# Refining a minibinder against a bacterial HugZ family protein

The starting design was a helical, 81-residue minibinder directed at a bacterial HugZ family protein.

Target sequence: MENTVAKTDTGDDFSSVQSQLAGLLSSRQSLVFSTCDAQGLSELGVAPFVYDEGDFAVLLSNLAPHTQHLLHSPHIQVMLLEDEAETRQPYARVRMSVSCAAQRLARSEARSDAVFELMQARFGSIVPLLRDLDDFHVFILTPKYGRFIAGFGKAYRLEGVSVVEHLRG

Starting design: SEEIKELLVKRYKQIISLAKKSEDPEKLIDSLKEALSVQPEYSEVNIKFLDALKEYFKAGLGNLSEEEHEKFIRDFLDKNL

In silico complex, binder last:
């Protein structure tokens, strides 16, 4: 039982912070992600994304090592952050990191078509070019747990992308 | 590796097929060159292939058989991968 207004057990109102997070989500066009191989060695990547039905969605090629990691171990860390030009103090840079479960969609699934259409609407004519290449797949990245930093002293715990706790430390 | 080579062969066969269907193969090839140039995995070999493919279509070879296209692809990869 989770309140979308991000209400806590103490009655705290996180609506302002939740709106900041929504602003970060809506203003970013790409995400930073991390995957791990079987030996625990991490790989970083950057991918354009859309946020759809509570999930991040990205296009990944089978030629990339990170795609092979996800096919073996479907766990991915995702980060969104404000631009450095907008950051007054780097230690307090506004950012969100979430652990996500990854799922590759079959191209025959209706949701795959829907995501390609959203991606094309957002990123233009490059998307249908990539869609015509069979090695590109839609991956759905479902947020599970994370953290949102909204400034100094403004660290919050996330369940999904919902703010649920101010981290006072 | 041999697995990467086969993935690239499959990709390049698909690109030739798209170019054959296009009313302007050179424009399509240029668009793909832009799209794949921002993808870091094998971007250099992809760009070189697309340059070679543009010349292949200029020479009228796009209408050759699938077997001849595959030979072109594999000869290219043997030299450049």
């Amino acid at each position: 039982m989770e309140n979308t207004v991000a209400k806590t057990d103490t009655g705290d109102d996180f609506s302002s912070v939740q709106s900041q997070l929504a602003g970060l989500l809506s203003s970013r066009q790409s995400l930073v992600f991390s995957t791990c191989d079987a030996q625990g060695l991490s790989e970083l990547g950057v991918a354009p994304f859309v946020y759809d039905e509570g999930d991040f969605a990205v296009l990944l090629s089978n030629l990339a090592p990170h795609t092979q990691h996800l096919l073996h171990s479907p766990h991915i860390q995702v980060m969104l952050l404000e631009d450095e030009a907008e950051t007054r103090q780097p230690y307090a840079r506004v950012r969100m990191s979430v652990s996500c479960a990854a799922q590759r969609l079959a191209r025959s699934e209706a949701r795959s078509d829907a995501v390609f259409e959203l991606m094309q609407a957002r990123f233009g004519s490059i998307v249908p070019l990539l869609r015509d290449l069979d090695d590109f797949h839609v991956f759905i990245l479902t947020p599970k747990y994370g953290r949102f930093i909204a400034g100094f002293g403004k660290a919050y715990r996330l369940e999904g992308v919902s703010v649920v706790e101010h981290l006072r430390g | 590796s041999e697995e990467i080579k086969e993935l690239l062969v499959k990709r390049y066969k698909q690109i030739i097929s798209l170019a054959k269907k296009s009313e302007d193969p050179e424009k399509l090839i240029d668009s793909l060159k832009e799209a794949l140039s921002v993808q870091p995995e094998y971007s250099e070999v992809n760009i070189k292939f697309l340059d070679a493919l543009k010349e292949y279509f200029k020479a009228g070879l796009g209408n050759l058989s699938e077997e001849e296209h595959e030979k072109f692809i594999r000869d290219f990869l043997d030299k450049n991968l």

On the binder's first helix, Leu7 and Leu8 rested against target Leu63, Arg11 formed a salt bridge with target Asp135, Gln14 hydrogen-bonded to target Asp134, and Leu18 lay against target Asp132. On its second helix, Ser31, Leu32 and Ala35 gathered around target Leu129, with Ala35 also reaching target Ile126. In the following loop, Gln39, Glu41 and Tyr42 met target Phe136, Ala64 and Leu63, respectively.

Every structure and outcome described here was computed, not measured. Each round mutated the binder and compared the variant with the parent sequence, the best design up to that point.

## Round 1

Gln14His/Ile15Met/Leu28Gln/Tyr42Met ranked far worse than the starting design. The variant could not be placed reliably on the target. Replacing Gln14 may have cost the hydrogen bonds to target Asp134, but no single mutation could be blamed.

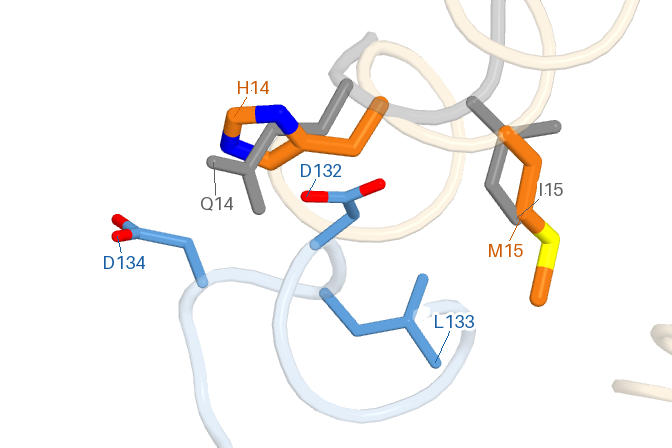
Gln14His and Ile15Met near target Asp132, Leu133 and Asp134, with old side chains in gray, new ones in orange and target residues in blue. Here and below, any dashes link polar atoms that lie close in one sampled model; only those that persist from model to model count as bonds in the text.

## Round 2

Tyr42His left the ranking essentially unchanged and was not kept. The smaller ring only grazed target Leu63, while binder Arg11 gained contact with that leucine, perhaps compensating.

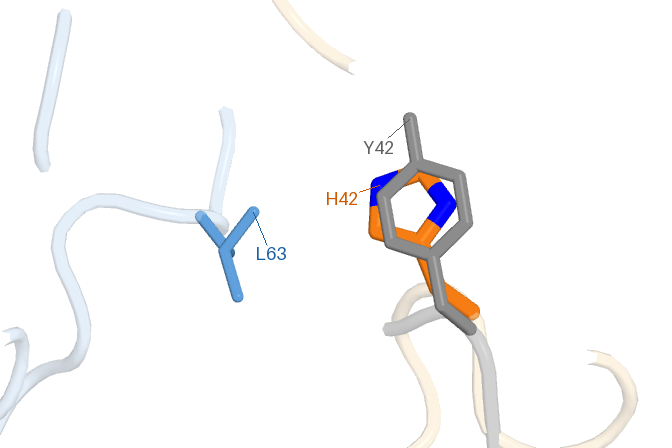
Tyr42His beside target Leu63.

## Round 3

Leu28Gln outperformed the parent sequence in silico and was carried forward. Both side chains at this second-helix position merely brushed target Leu129. Binder Gln39 gained contact with target Leu130, but the local contacts did not explain the improvement.

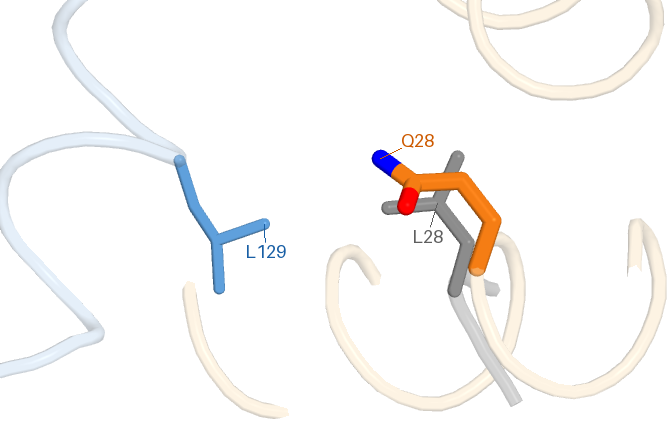
Leu28Gln near target Leu129.

## Round 4

The predicted effect of Tyr12Phe/Leu32Tyr/Tyr42His was strongly negative. Leu32 and Tyr42 had contacted target Leu129 and Leu63, respectively, whereas Tyr12 had no stable partner on the target. Without a trustworthy model of the new complex, the cause remained open.

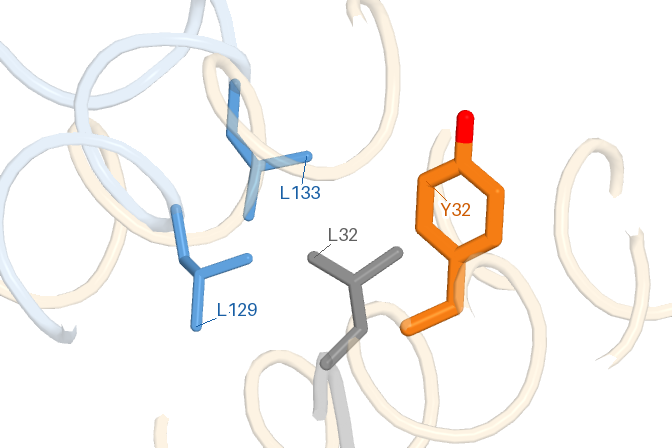
Leu32Tyr near target Leu129 and Leu133, with the variant superimposed on the parent's pose.

## Round 5

Leu8Val/Lys10Asn/Leu32Met/Tyr42His ranked level with the parent sequence, which stayed in place. Val8 and His42 kept contact with target Leu63, and position 10 remained at the fringe of target Asp134. The longer, flexible Met32 reached target Leu133 as well as Leu129, but binder Gln39 lost target Leu130.

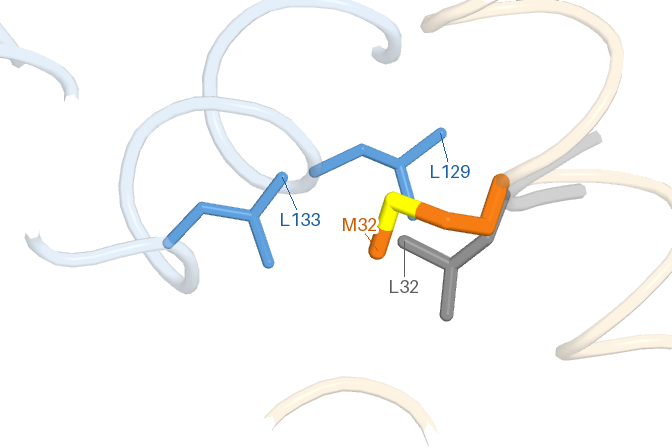
Leu32Met with target Leu129 and Leu133.

## Round 6

On its own, Leu32Tyr had a neutral predicted effect and was not retained. Tyrosine spanned target Leu129 and Leu133 and hydrogen-bonded to the backbone of the former. Binder Ala35, Leu36 and Gln39 all lost contacts, which may have offset the gain. This mutation alone therefore did not account for the drop in round 4.

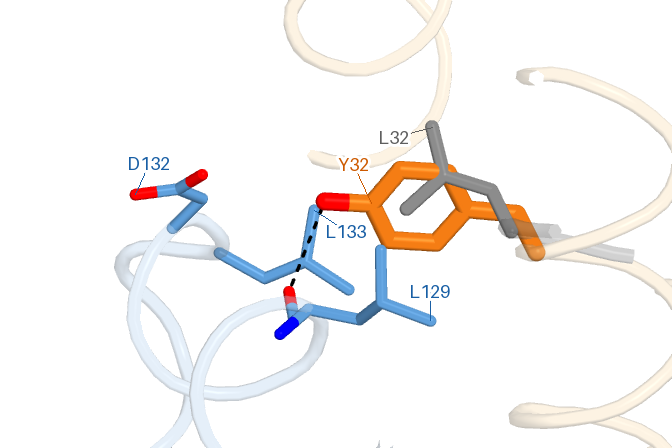
Leu32Tyr among target Leu129, Asp132 and Leu133.

## Round 7

Ile4Leu/Leu7Ile/Arg11Tyr/Leu32Ile was expected to be a much weaker binder. No dependable binding mode emerged. Tyrosine cannot reproduce the salt bridge from Arg11 to target Asp135, making that mutation a plausible cause, although the altered branching of the other side chains could also have disturbed packing.

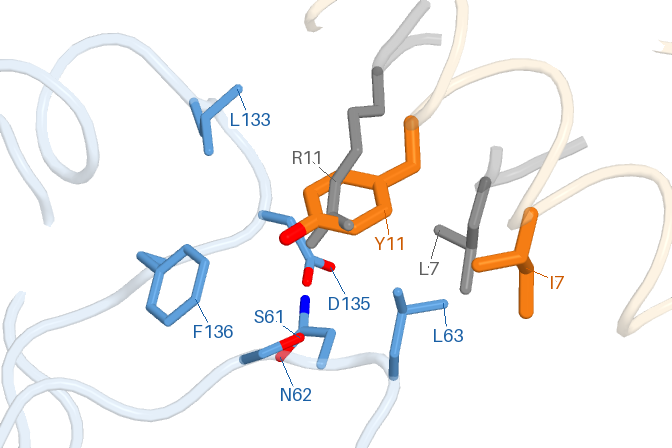
Arg11Tyr and Leu7Ile facing target Ser61, Leu63 and Asp135.

## Round 8

Leu7Asn/Arg11Glu/Leu18Val/Gln39Leu underperformed severely in silico. Its position on the target was uncertain. Glu11 would bring a negative charge toward target Asp135, and Asn7 a polar group toward target Leu63. Either could be unfavorable, but neither was tested alone.

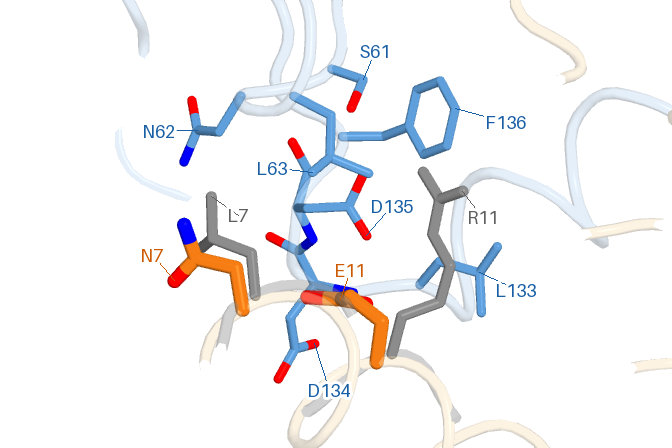
Arg11Glu and Leu7Asn near target Leu63, Asp134 and Asp135, with the variant overlaid on the parent's pose.

## Round 9

With Leu32Tyr/Gln39Met/Tyr56Phe, the ranking hardly moved, and the parent sequence stood. Tyr32 again covered target Leu129 and Leu133, this time hydrogen-bonding to target Asp132. Met39 kept target Leu130 but lost target Phe136, and position 56, on the third helix, stayed out of the interface.

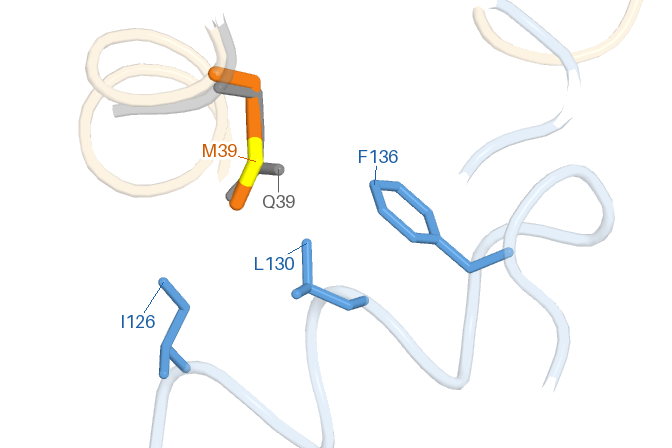
Gln39Met with target Ile126, Leu130 and Phe136.

## Round 10

Ile15Tyr/Glu41Ile/Tyr42Asp ranked much worse. The prediction offered no credible complex to inspect. In the parent sequence, Glu41 and Tyr42 lay against target Ala64 and Leu63, and a short, charged aspartate may have been a poor substitute for a ring on that nonpolar surface.

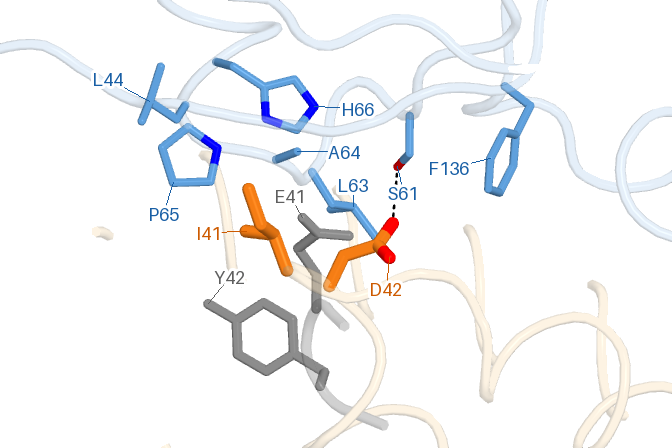
Glu41Ile and Tyr42Asp near target Leu63, Ala64, Pro65 and His66.

## Round 11

Gln14Asn/Ser31Ala/Leu32Tyr/Gln39Ile was expected to be a stronger binder and became the parent sequence, with Gln28 still present. Where Gln14 had concentrated on target Asp134, the shorter Asn14 hydrogen-bonded to the backbone of target Asp132 and Asp134 and leaned on Leu133 between them. Binder Ile15 and Tyr32 also engaged that leucine, although Leu36 let go of it.

Tyr32 bonded to the backbone of target Leu129, Ala31 stayed against the same residue, and Ile39 retained target Phe136 but not Leu130. Since Leu32Tyr alone had been neutral, the gain probably required at least one of its companions.

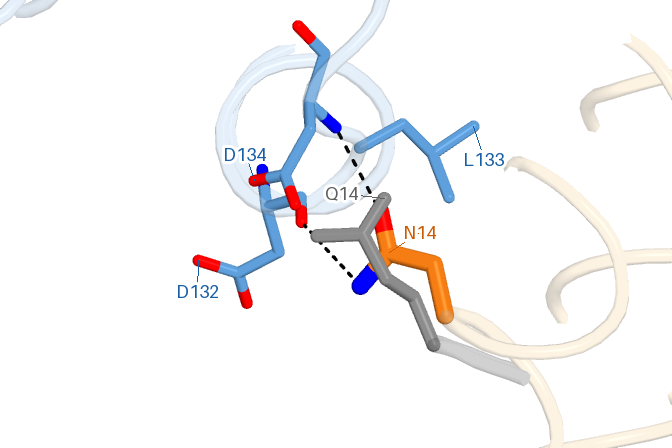
Gln14Asn alongside target Asp132, Leu133 and Asp134.

## Round 12

Arg11Gln/Asn14Thr/Ala31Glu/Tyr42Arg had a large negative predicted effect. Gln11 still hydrogen-bonded to target Asp135 but lacked the charge for a salt bridge, and Thr14 gave up the backbone bonds made by asparagine. Glu31 only skimmed target Leu129, while Arg42 traded packing against target Leu63 for a bond to its backbone. New contacts elsewhere apparently could not make up for these losses.

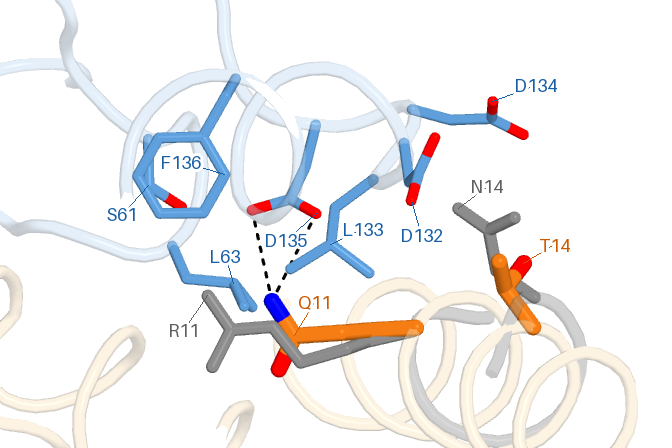
Arg11Gln and Asn14Thr opposite target Ser61, Leu63 and Asp132 through Phe136.

## Round 13

Glu2Asp/Ile47Pro/Ala52Glu underperformed in silico. None of these positions held a lasting target contact before or after. Proline lacks the backbone NH that stabilizes helices, so Pro47 may have distorted the third helix. At the interface, binder Tyr32 switched its hydrogen bond from the backbone of target Leu129 to target Asp132.

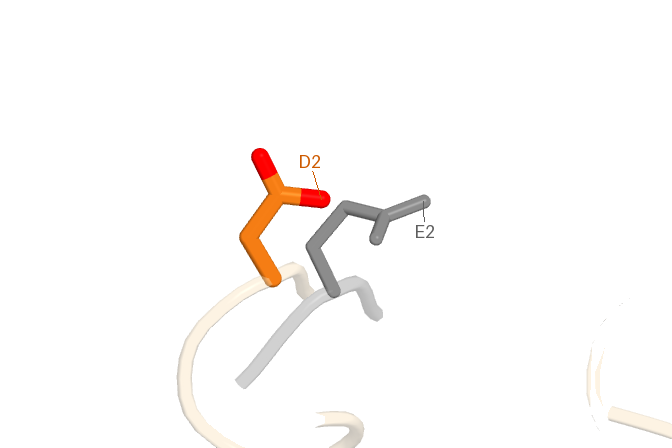
Glu2Asp, with no target residue close enough to be drawn.

## Round 14

The single mutation Tyr12Phe ranked worse. Neither ring at this first-helix position engaged the target, yet binder Arg11 lost its contacts with target Ser61 and Leu63, and Asn14 slipped off target Leu133. Removing the hydroxyl seemingly acted indirectly, through neighboring residues.

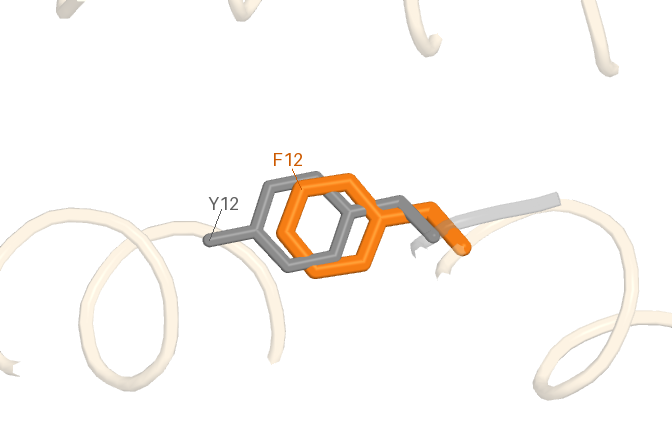
Tyr12Phe, with no target residue near enough to show.

## Round 15

Leu8Phe/Ile16Tyr/Ala31Glu/Ala35Gly was expected to be a weaker binder. Phe8 maintained contact with target Leu63, and position 16 remained outside the interface. Glu31 and Gly35, however, scarcely reached target Leu129 and Ile126, where the alanines had sat. Adding a charge and removing a methyl group probably suited this hydrophobic patch poorly, and glycine also tends to destabilize helices.

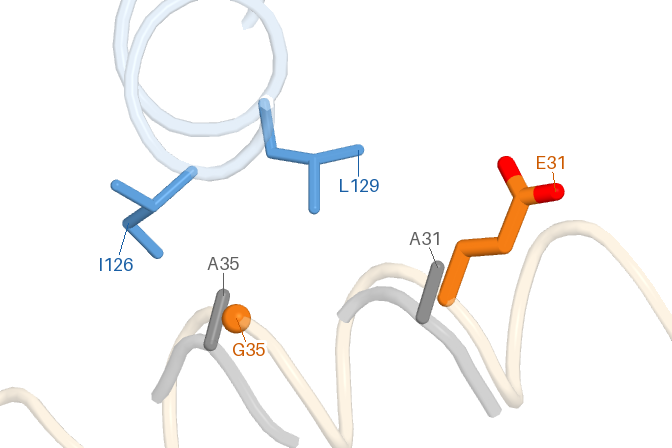
Ala35Gly and Ala31Glu near target Ile126 and Leu129.

## Round 16

Leu7Val/Ala35Leu/Tyr42Glu ranked far below the parent sequence. Val7 still met target Leu63, and Leu35 spread across target Ile126, Leu129 and Leu130. But Glu42 left the interface, and binder Arg11 lost target Ser61 and Leu63. As in rounds 10 and 12, a charged residue at position 42 accompanied a steep drop, always alongside other mutations.

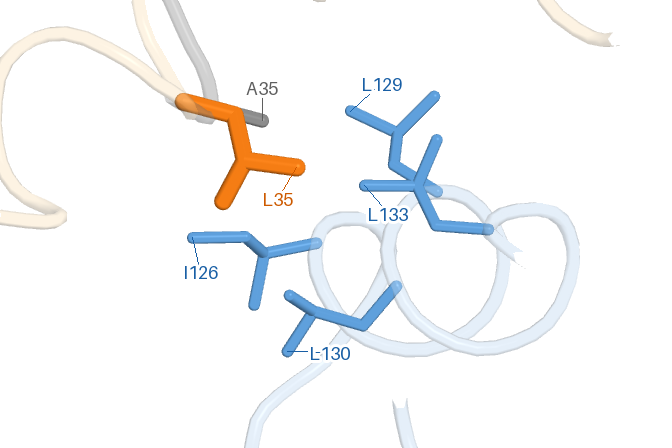
Ala35Leu among target Ile126, Leu129, Leu130 and Leu133.

## Round 17

For Tyr12Phe/Gln28Leu/Tyr42His, the predicted effect was positive, and the variant became the parent sequence. His42 lay against target Leu63 as tyrosine had, while Phe12 and the restored Leu28 made no persistent target contact, so the contacts did not explain the gain. Earlier, Tyr12Phe alone had hurt, Tyr42His had been neutral and Gln28 had helped, suggesting that their effects depended on the surrounding sequence.

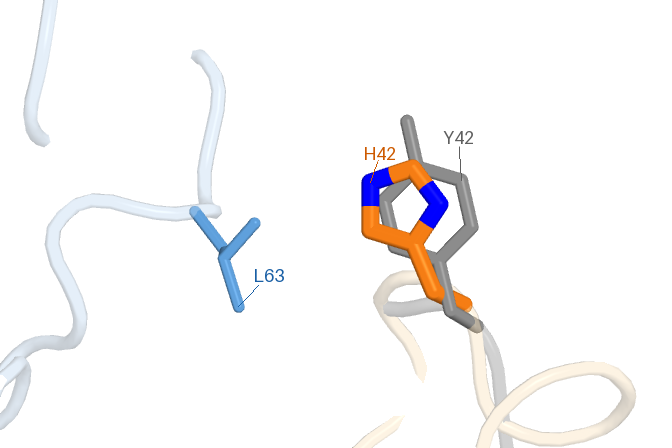
Tyr42His next to target Leu63.

## Round 18

Ile4Met/Leu7Ala/Ile15Phe performed on a par with the parent sequence in silico and was not adopted. Ala7 still reached target Leu63 and Phe15 still met target Leu133, suggesting some latitude in size at both positions. Met4 and binder Leu8 lost touch with target Leu63, while Ile39 picked up target Leu130.

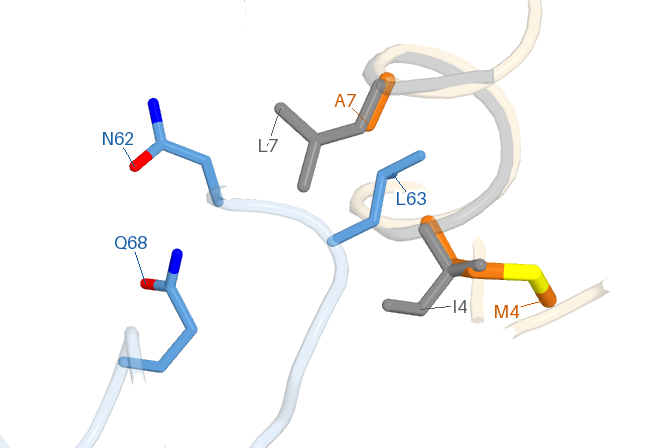
Leu7Ala and Ile4Met near target Asn62, Leu63 and Gln68.

## The final design

The best design came from round 17. It carried Tyr12Phe/Gln14Asn/Ser31Ala/Leu32Tyr/Gln39Ile/Tyr42His, ranked far better than the starting design and had a confidently predicted interface.

Final sequence: SEEIKELLVKRFKNIISLAKKSEDPEKLIDAYKEALSVIPEHSEVNIKFLDALKEYFKAGLGNLSEEEHEKFIRDFLDKNL

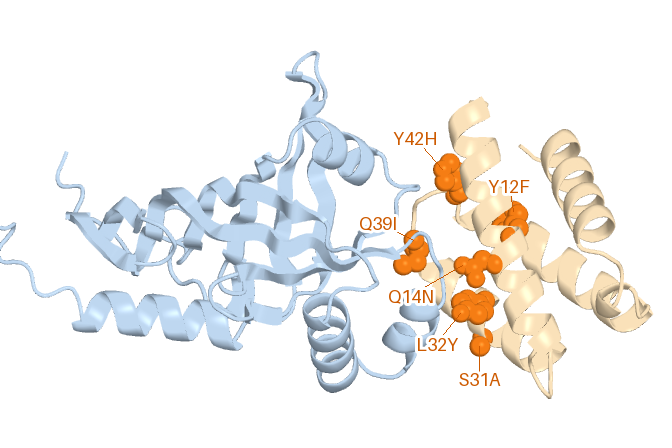
The final complex, with the target in pale blue, the binder in pale orange and side chains that differ from the start as orange spheres.

## What this target wants from a binder

The predictions favored polar anchors on the first helix: a long, positive arginine at position 11 to reach target Asp135 and Ser61, and an amide at 14, asparagine in the best design, to bond with the backbone of target Asp132 and Asp134.

Around these anchors, they favored mostly nonpolar coverage. Target Leu63 took hydrophobic side chains at binder positions 7 and 8 and a tyrosine or histidine ring at 42. Target Ile126, Leu129 and Leu133 were covered by alanines at 31 and 35, a hydrophobic residue at 15, and a tyrosine at 32 that also supplied a hydrogen bond. Binder Leu18, Ile39 and Glu41 completed the interface against target Asp132, Phe136 and Ala64, respectively.

The predictions disfavored variants that replaced Arg11, put a charge at 31 or 42, or introduced proline or glycine into a helix, although all of that evidence came from combined mutations. Extra contacts did not guarantee a better ranking, and a mutation outside the interface could change it, so each mutation is best judged in the sequence that will carry it.